# Reading a Nanobody Interface with a Phosphoribosyltransferase

The starting design is a 126-residue nanobody that rests its three CDR loops on a patch of helices and loops of a Chitinophagaceae phosphoribosyltransferase. All structures and binding effects here are inferred by computation, not observed in experiments.

Target sequence: MYFLDRYDAARQLAIPLEKYKHEEGVILAVPRGGVPIGYYLAKHLDLPLDLLMTKKLGHPSQKEYAIGAVGIEDSIVEQSAGIPPEYIEREIRHIRRQLIERYKKFMGSKQPADLRGKTVIIVDDGVATGRTILATIKMLRSRHPAKLVVAVPVASEEAALRIKQEVDDFICLYIPSVFYGVGQFYTDFSQTTDEEVMVLLKELNARDHAA

Starting nanobody: QVQLQESGGGLVQPGGSLRLSCAASGFNFSFEFMYWVRQAPEKGLEWVSTIDPFGFNTYYKDSVKGRFTVSRDNAKNTLYLQMNSLKPEDAAQYYCAKLKGLSGSLYENVLENSYRGQGTQVTVSS

Numbering is sequential along each chain and follows no antibody scheme. In CDR1, F31 lies against target Y40, K43 and H44, while F33 covers target L4, D5, Y7 and D8. CDR2 sets F54 and F56 against target Y7, with N57 and Y59 hydrogen-bonding to target D5. From CDR3, L102 reaches target I15 and L106 reaches target L4.

## Side chains of CDR2 and CDR3

Does Y107→L hurt the nanobody's predicted binding? Yes, badly. Y107 in CDR3 has no consistent contact with the target, yet the mutant cannot be docked reliably. The contacts do not explain this, though the ring may support the loop's shape.

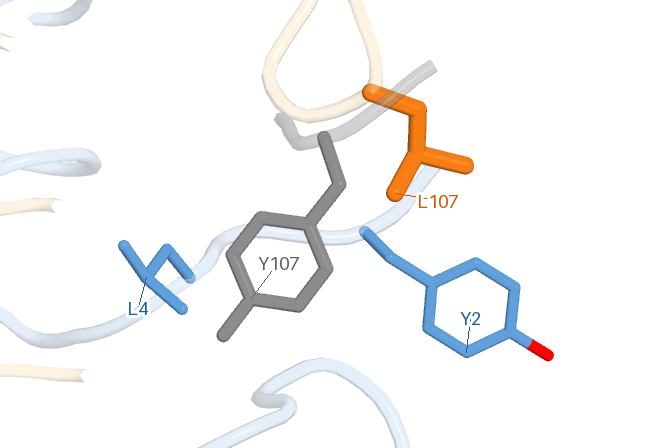
Y107→L overlaid on the earlier pose near target Y2 and L4, with the old side chain gray, the new one orange and target residues blue. Throughout, dashed lines are the polar contacts of just the one model drawn; the discussion ignores those that don't recur across predictions.

Would swapping the current lead for the F54→M mutant improve predicted binding? No, it is a major setback. The binder's F54 nestles against target Y7, Y39 and Y40, and with methionine no convincing complex forms. Methionine is hydrophobic too, so these tyrosines may prefer a flat, rigid partner.

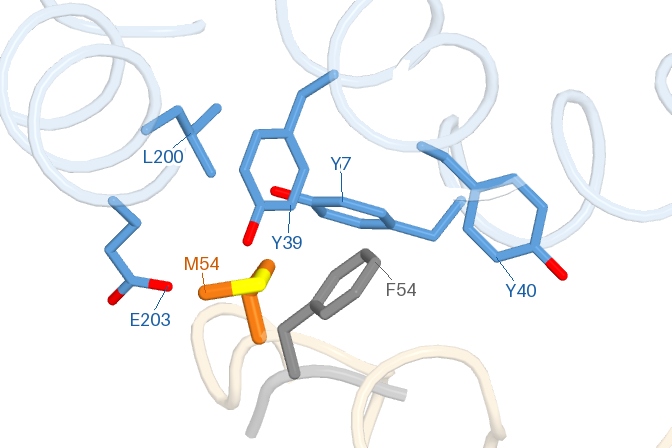
F54→M beside target Y7, Y39, Y40, L200 and E203.

Should L102→T go into an affinity-maturation round? No, it seems to undermine modelled binding severely. Leucine makes a nonpolar contact with target I15, whereas threonine leaves the nanobody's placement uncertain. A hydroxyl group is plausibly a poor neighbour for that isoleucine.

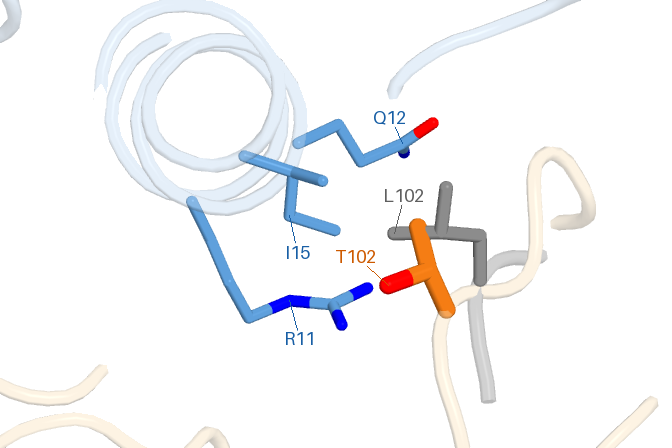
L102→T overlaid on the earlier pose, with target R11, Q12 and I15.

Could you say whether Y59→K is favourable for binding? It is predicted to be strongly unfavourable. The binder's Y59 leans on target L4 and D188 and hydrogen-bonds to D5 and D188, but the lysine mutant finds no dependable pose. A positive charge near two aspartates apparently cannot replace the ring and its hydroxyl.

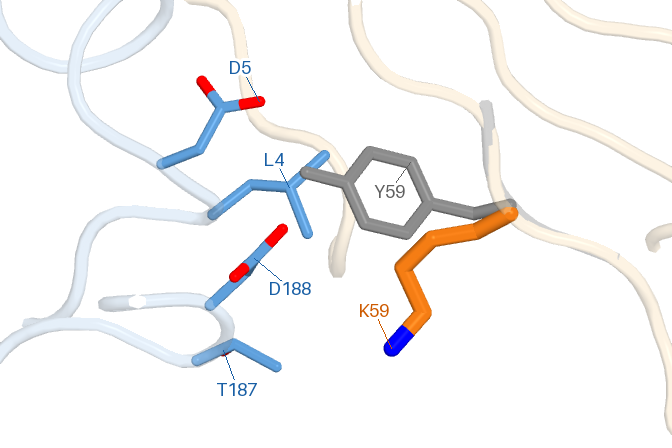
Y59→K overlaid on the earlier pose, with target L4, D5, T187 and D188.

## Along the target's N-terminal segment

Does the S103→Y mutant retain less predicted affinity than the current lead? No, it holds more, and it replaces the starting design as the current lead. Serine only grazes target R11, while tyrosine hydrogen-bonds to it through the binder's backbone. Since the ring does not make that bond, the benefit may come from how CDR3 sits.

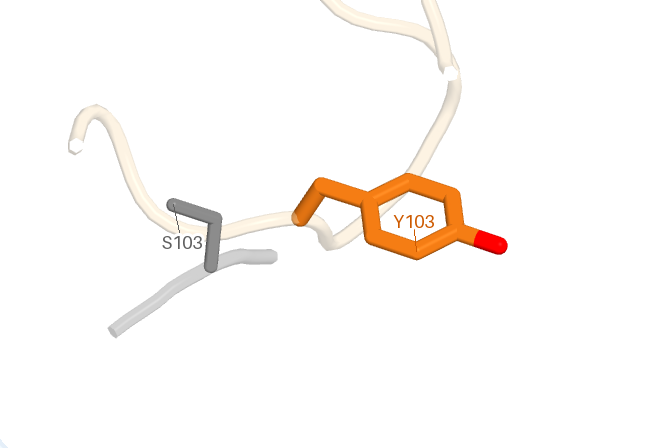
S103→Y, with no target residue near enough to be drawn.

Does F33→Y hurt modelled binding? No, it helps, and the edit is kept. The ring still covers target L4, D5, Y7 and D8, and now also meets R11 and hydrogen-bonds to D5 and the backbone of D8. Next door, binder E32 gains a salt bridge to target R11. The added hydroxyl seems to suit this polar patch without costing any packing.

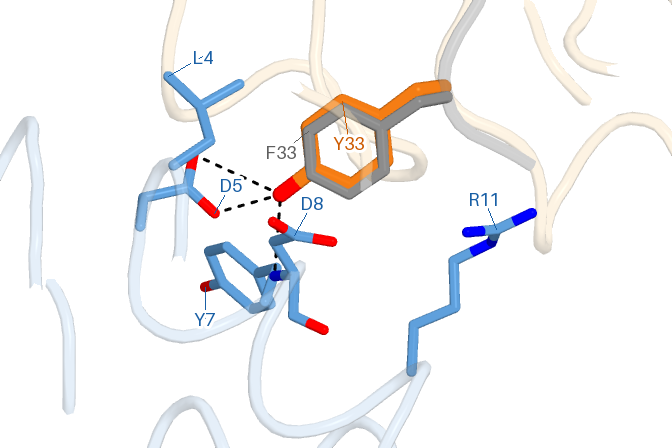
F33→Y among target L4, D5, Y7, D8 and R11.

Would the L106→V mutant improve on the current lead? No, it is a predicted setback. Both side chains touch target L4, but binder S105 loses its hydrogen bonds to target D8, and binder E32 loses its salt bridge. New contacts from binder F56 to target E196 and binder Y103 to target Q12 evidently do not compensate. The shorter valine may pull the loop out of position.

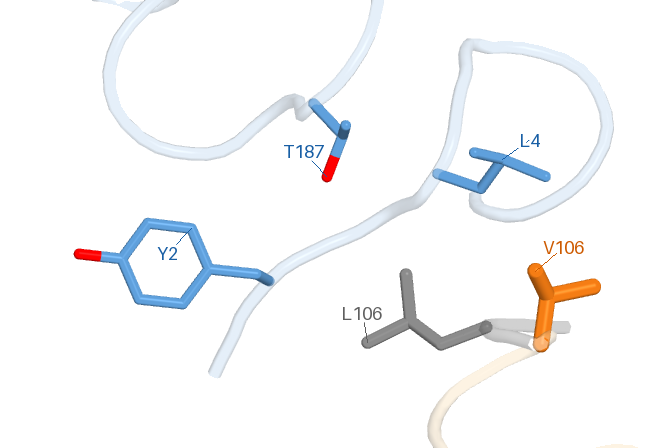
L106→V near target Y2, L4 and T187.

## The target's tyrosine cluster

Does F54→R belong in an affinity-maturation round? No, computed binding falls sharply. In the current lead, F54 contacts target K43 as well as Y7, Y39 and Y40, and arginine yields no trustworthy placement. Its charge probably fits poorly on an aromatic surface bordered by lysine.

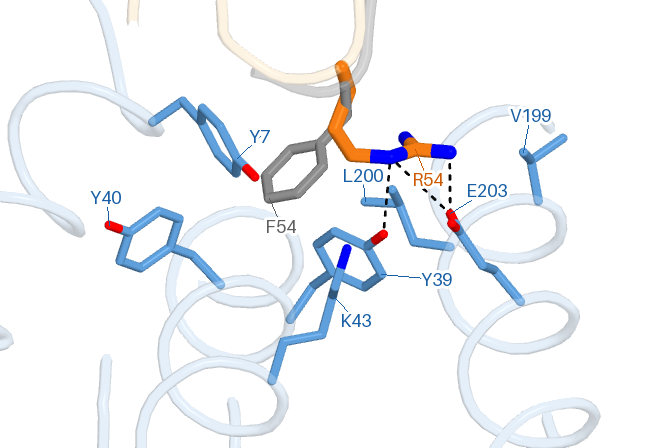
F54→R with nearby target residues, including Y7, Y39, Y40 and K43.

Is F54→S a favourable edit? No, the prediction is very unfavourable, and the nanobody again has no well-defined pose. Small, polar serine presumably cannot cover the target tyrosines as phenylalanine does.

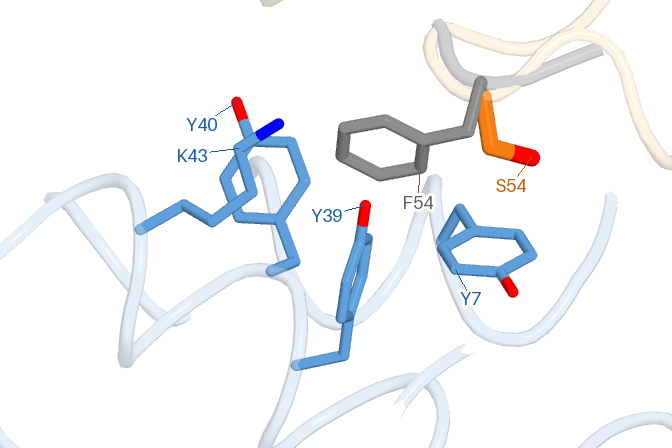
F54→S overlaid on the earlier pose, with target Y7, Y39, Y40 and K43.

Does the F54→I mutant have less predicted affinity than the current lead? Yes, it has less. Isoleucine keeps target Y7 and Y39 and picks up L200, but gives up Y40 and K43. Binder F31 also loses target Y40, binder Y33 stops packing against target D5, and binder F56 trades target Y7 for E196. A branched hydrophobic residue seems to do only part of the ring's job.

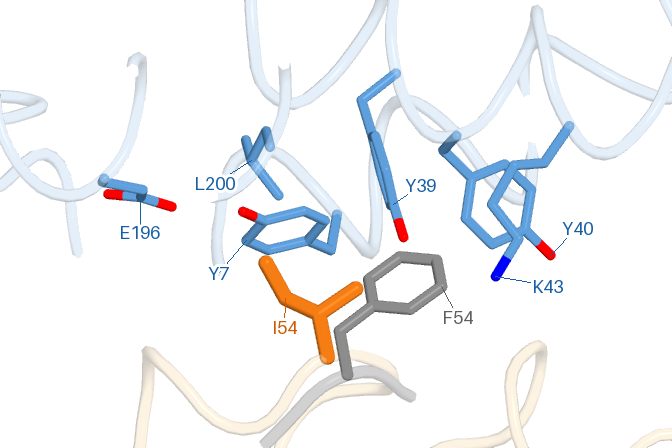
F54→I beside target Y7, Y39, Y40, K43, E196 and L200.

## Around target D5, D8 and R11

Does G104→P hurt computed binding? No, it helps, and it joins the current lead. Glycine brushes target D8, R11 and Q12, and proline adds only a light touch on Y2, while binder E32 loses its salt bridge. These contacts do not account for the gain. Proline restricts the backbone, so it may hold CDR3 in a useful shape.

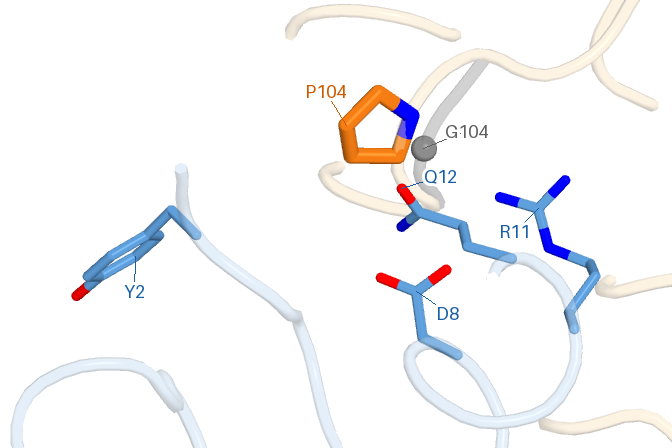
G104→P near target Y2, D8, R11 and Q12.

Would trading the current lead for the L102→P mutant improve predicted binding? No, it is a lateral move, so leucine stays. Packing against target I15 gives way to glancing contacts with Q12 and I15. Given threonine's result in the starting design, nonpolar character or loop shape may matter more here than close packing.

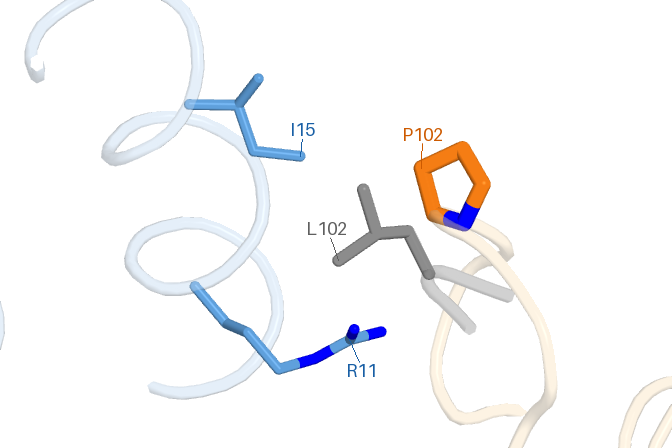
L102→P next to target R11 and I15.

Should Y33→V be taken into affinity maturation? No, it is expected to weaken binding greatly. Tyrosine spans target L4, D5, Y7 and D8, whereas valine reaches only D8 and forms no hydrogen bond. Binder S105 loses its backbone bond to target D8, and binder L106 leaves target L4. Although binder P53 gains target Y7 and Y40, the ring's reach appears hard to replace.

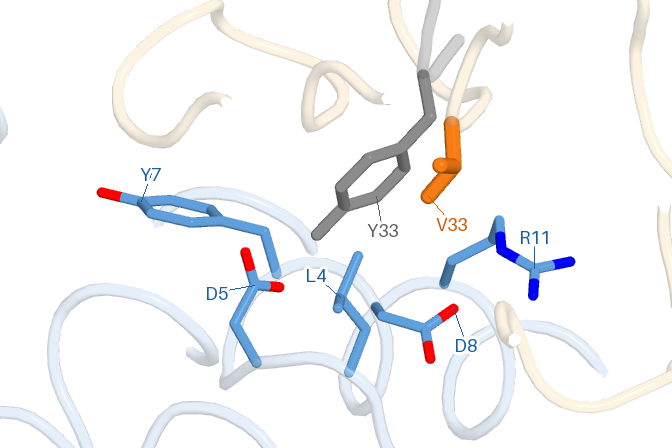
Y33→V among target L4, D5, Y7, D8 and R11.

Would you call Y59→N favourable for binding? It comes out as highly unfavourable in the prediction. Asparagine keeps none of the tyrosine's contacts with target L4, D5 and D188, and the nanobody shifts. Binder Y33 loses its packing against target D5, binder N57 its hydrogen bond to D5, and binder D52 its contact with target Y7. Together with the lysine result, this suggests that Y59 anchors the pose.

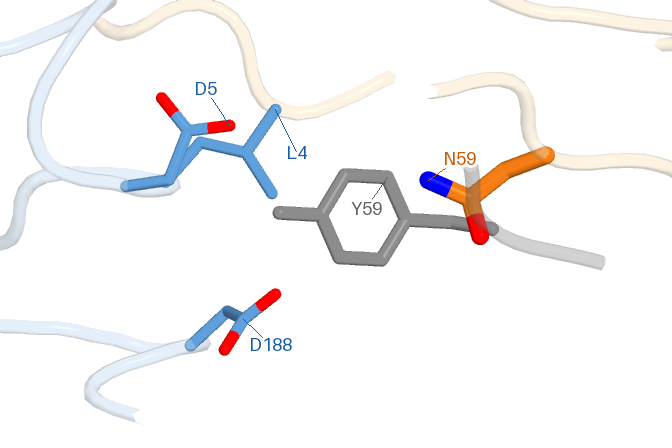
Y59→N beside target L4, D5 and D188.

Does the S105→A mutant retain less modelled affinity than the current lead? No, it holds more, and the edit is carried forward. Alanine gives up serine's side-chain hydrogen bonds to target D8 and R11, but still rests on L4 and D8 and keeps its backbone bond to D8. Binder Y33 now presses on target R11, and binder L102 on target Q12. Perhaps the hydroxyl's bonds do not repay the cost of taking it out of water.

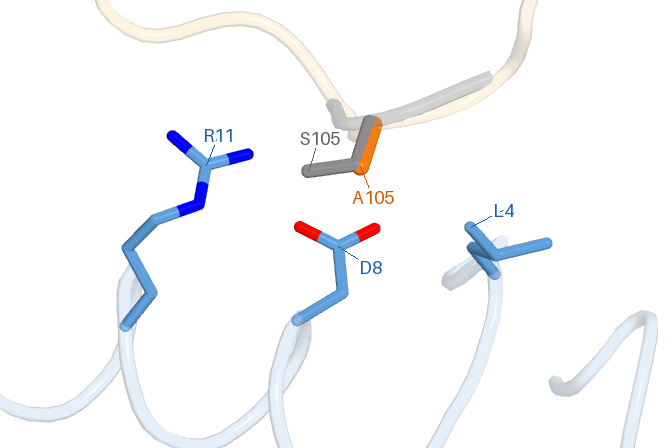
S105→A near target L4, D8 and R11.

## The whole interface

The best design combines F33→Y, S103→Y, G104→P and S105→A. It is predicted to bind far better than the start, with a confidently modelled interface.

Final nanobody: QVQLQESGGGLVQPGGSLRLSCAASGFNFSFEYMYWVRQAPEKGLEWVSTIDPFGFNTYYKDSVKGRFTVSRDNAKNTLYLQMNSLKPEDAAQYYCAKLKGLYPALYENVLENSYRGQGTQVTVSS

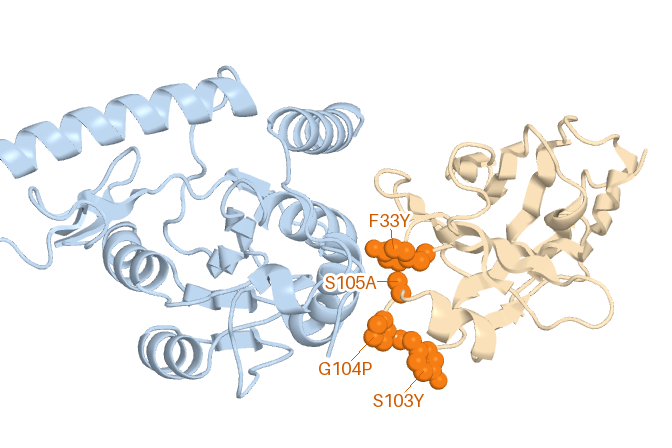
The final complex, with the target pale blue, the binder pale orange and the side chains that differ from the start as orange spheres.

The predictions favor aromatic anchors on the binder: phenylalanine at 54 against the target's tyrosine cluster, and tyrosines at 33 and 59 that combine packing with hydrogen bonds around target D5. Binder F31, F56 and N57 add contacts, though no edit tests them. In CDR3, the predictions favor a nonpolar residue at 102, tyrosine at 103, proline at 104, alanine at 105 and leucine at 106.

They argue against shrinking the anchors or replacing them with flexible or charged side chains, even where the charge looks complementary. They also disfavor threonine at 102, valine at 106 and leucine at 107, where the original tyrosine seems to matter despite having no steady hold on the target.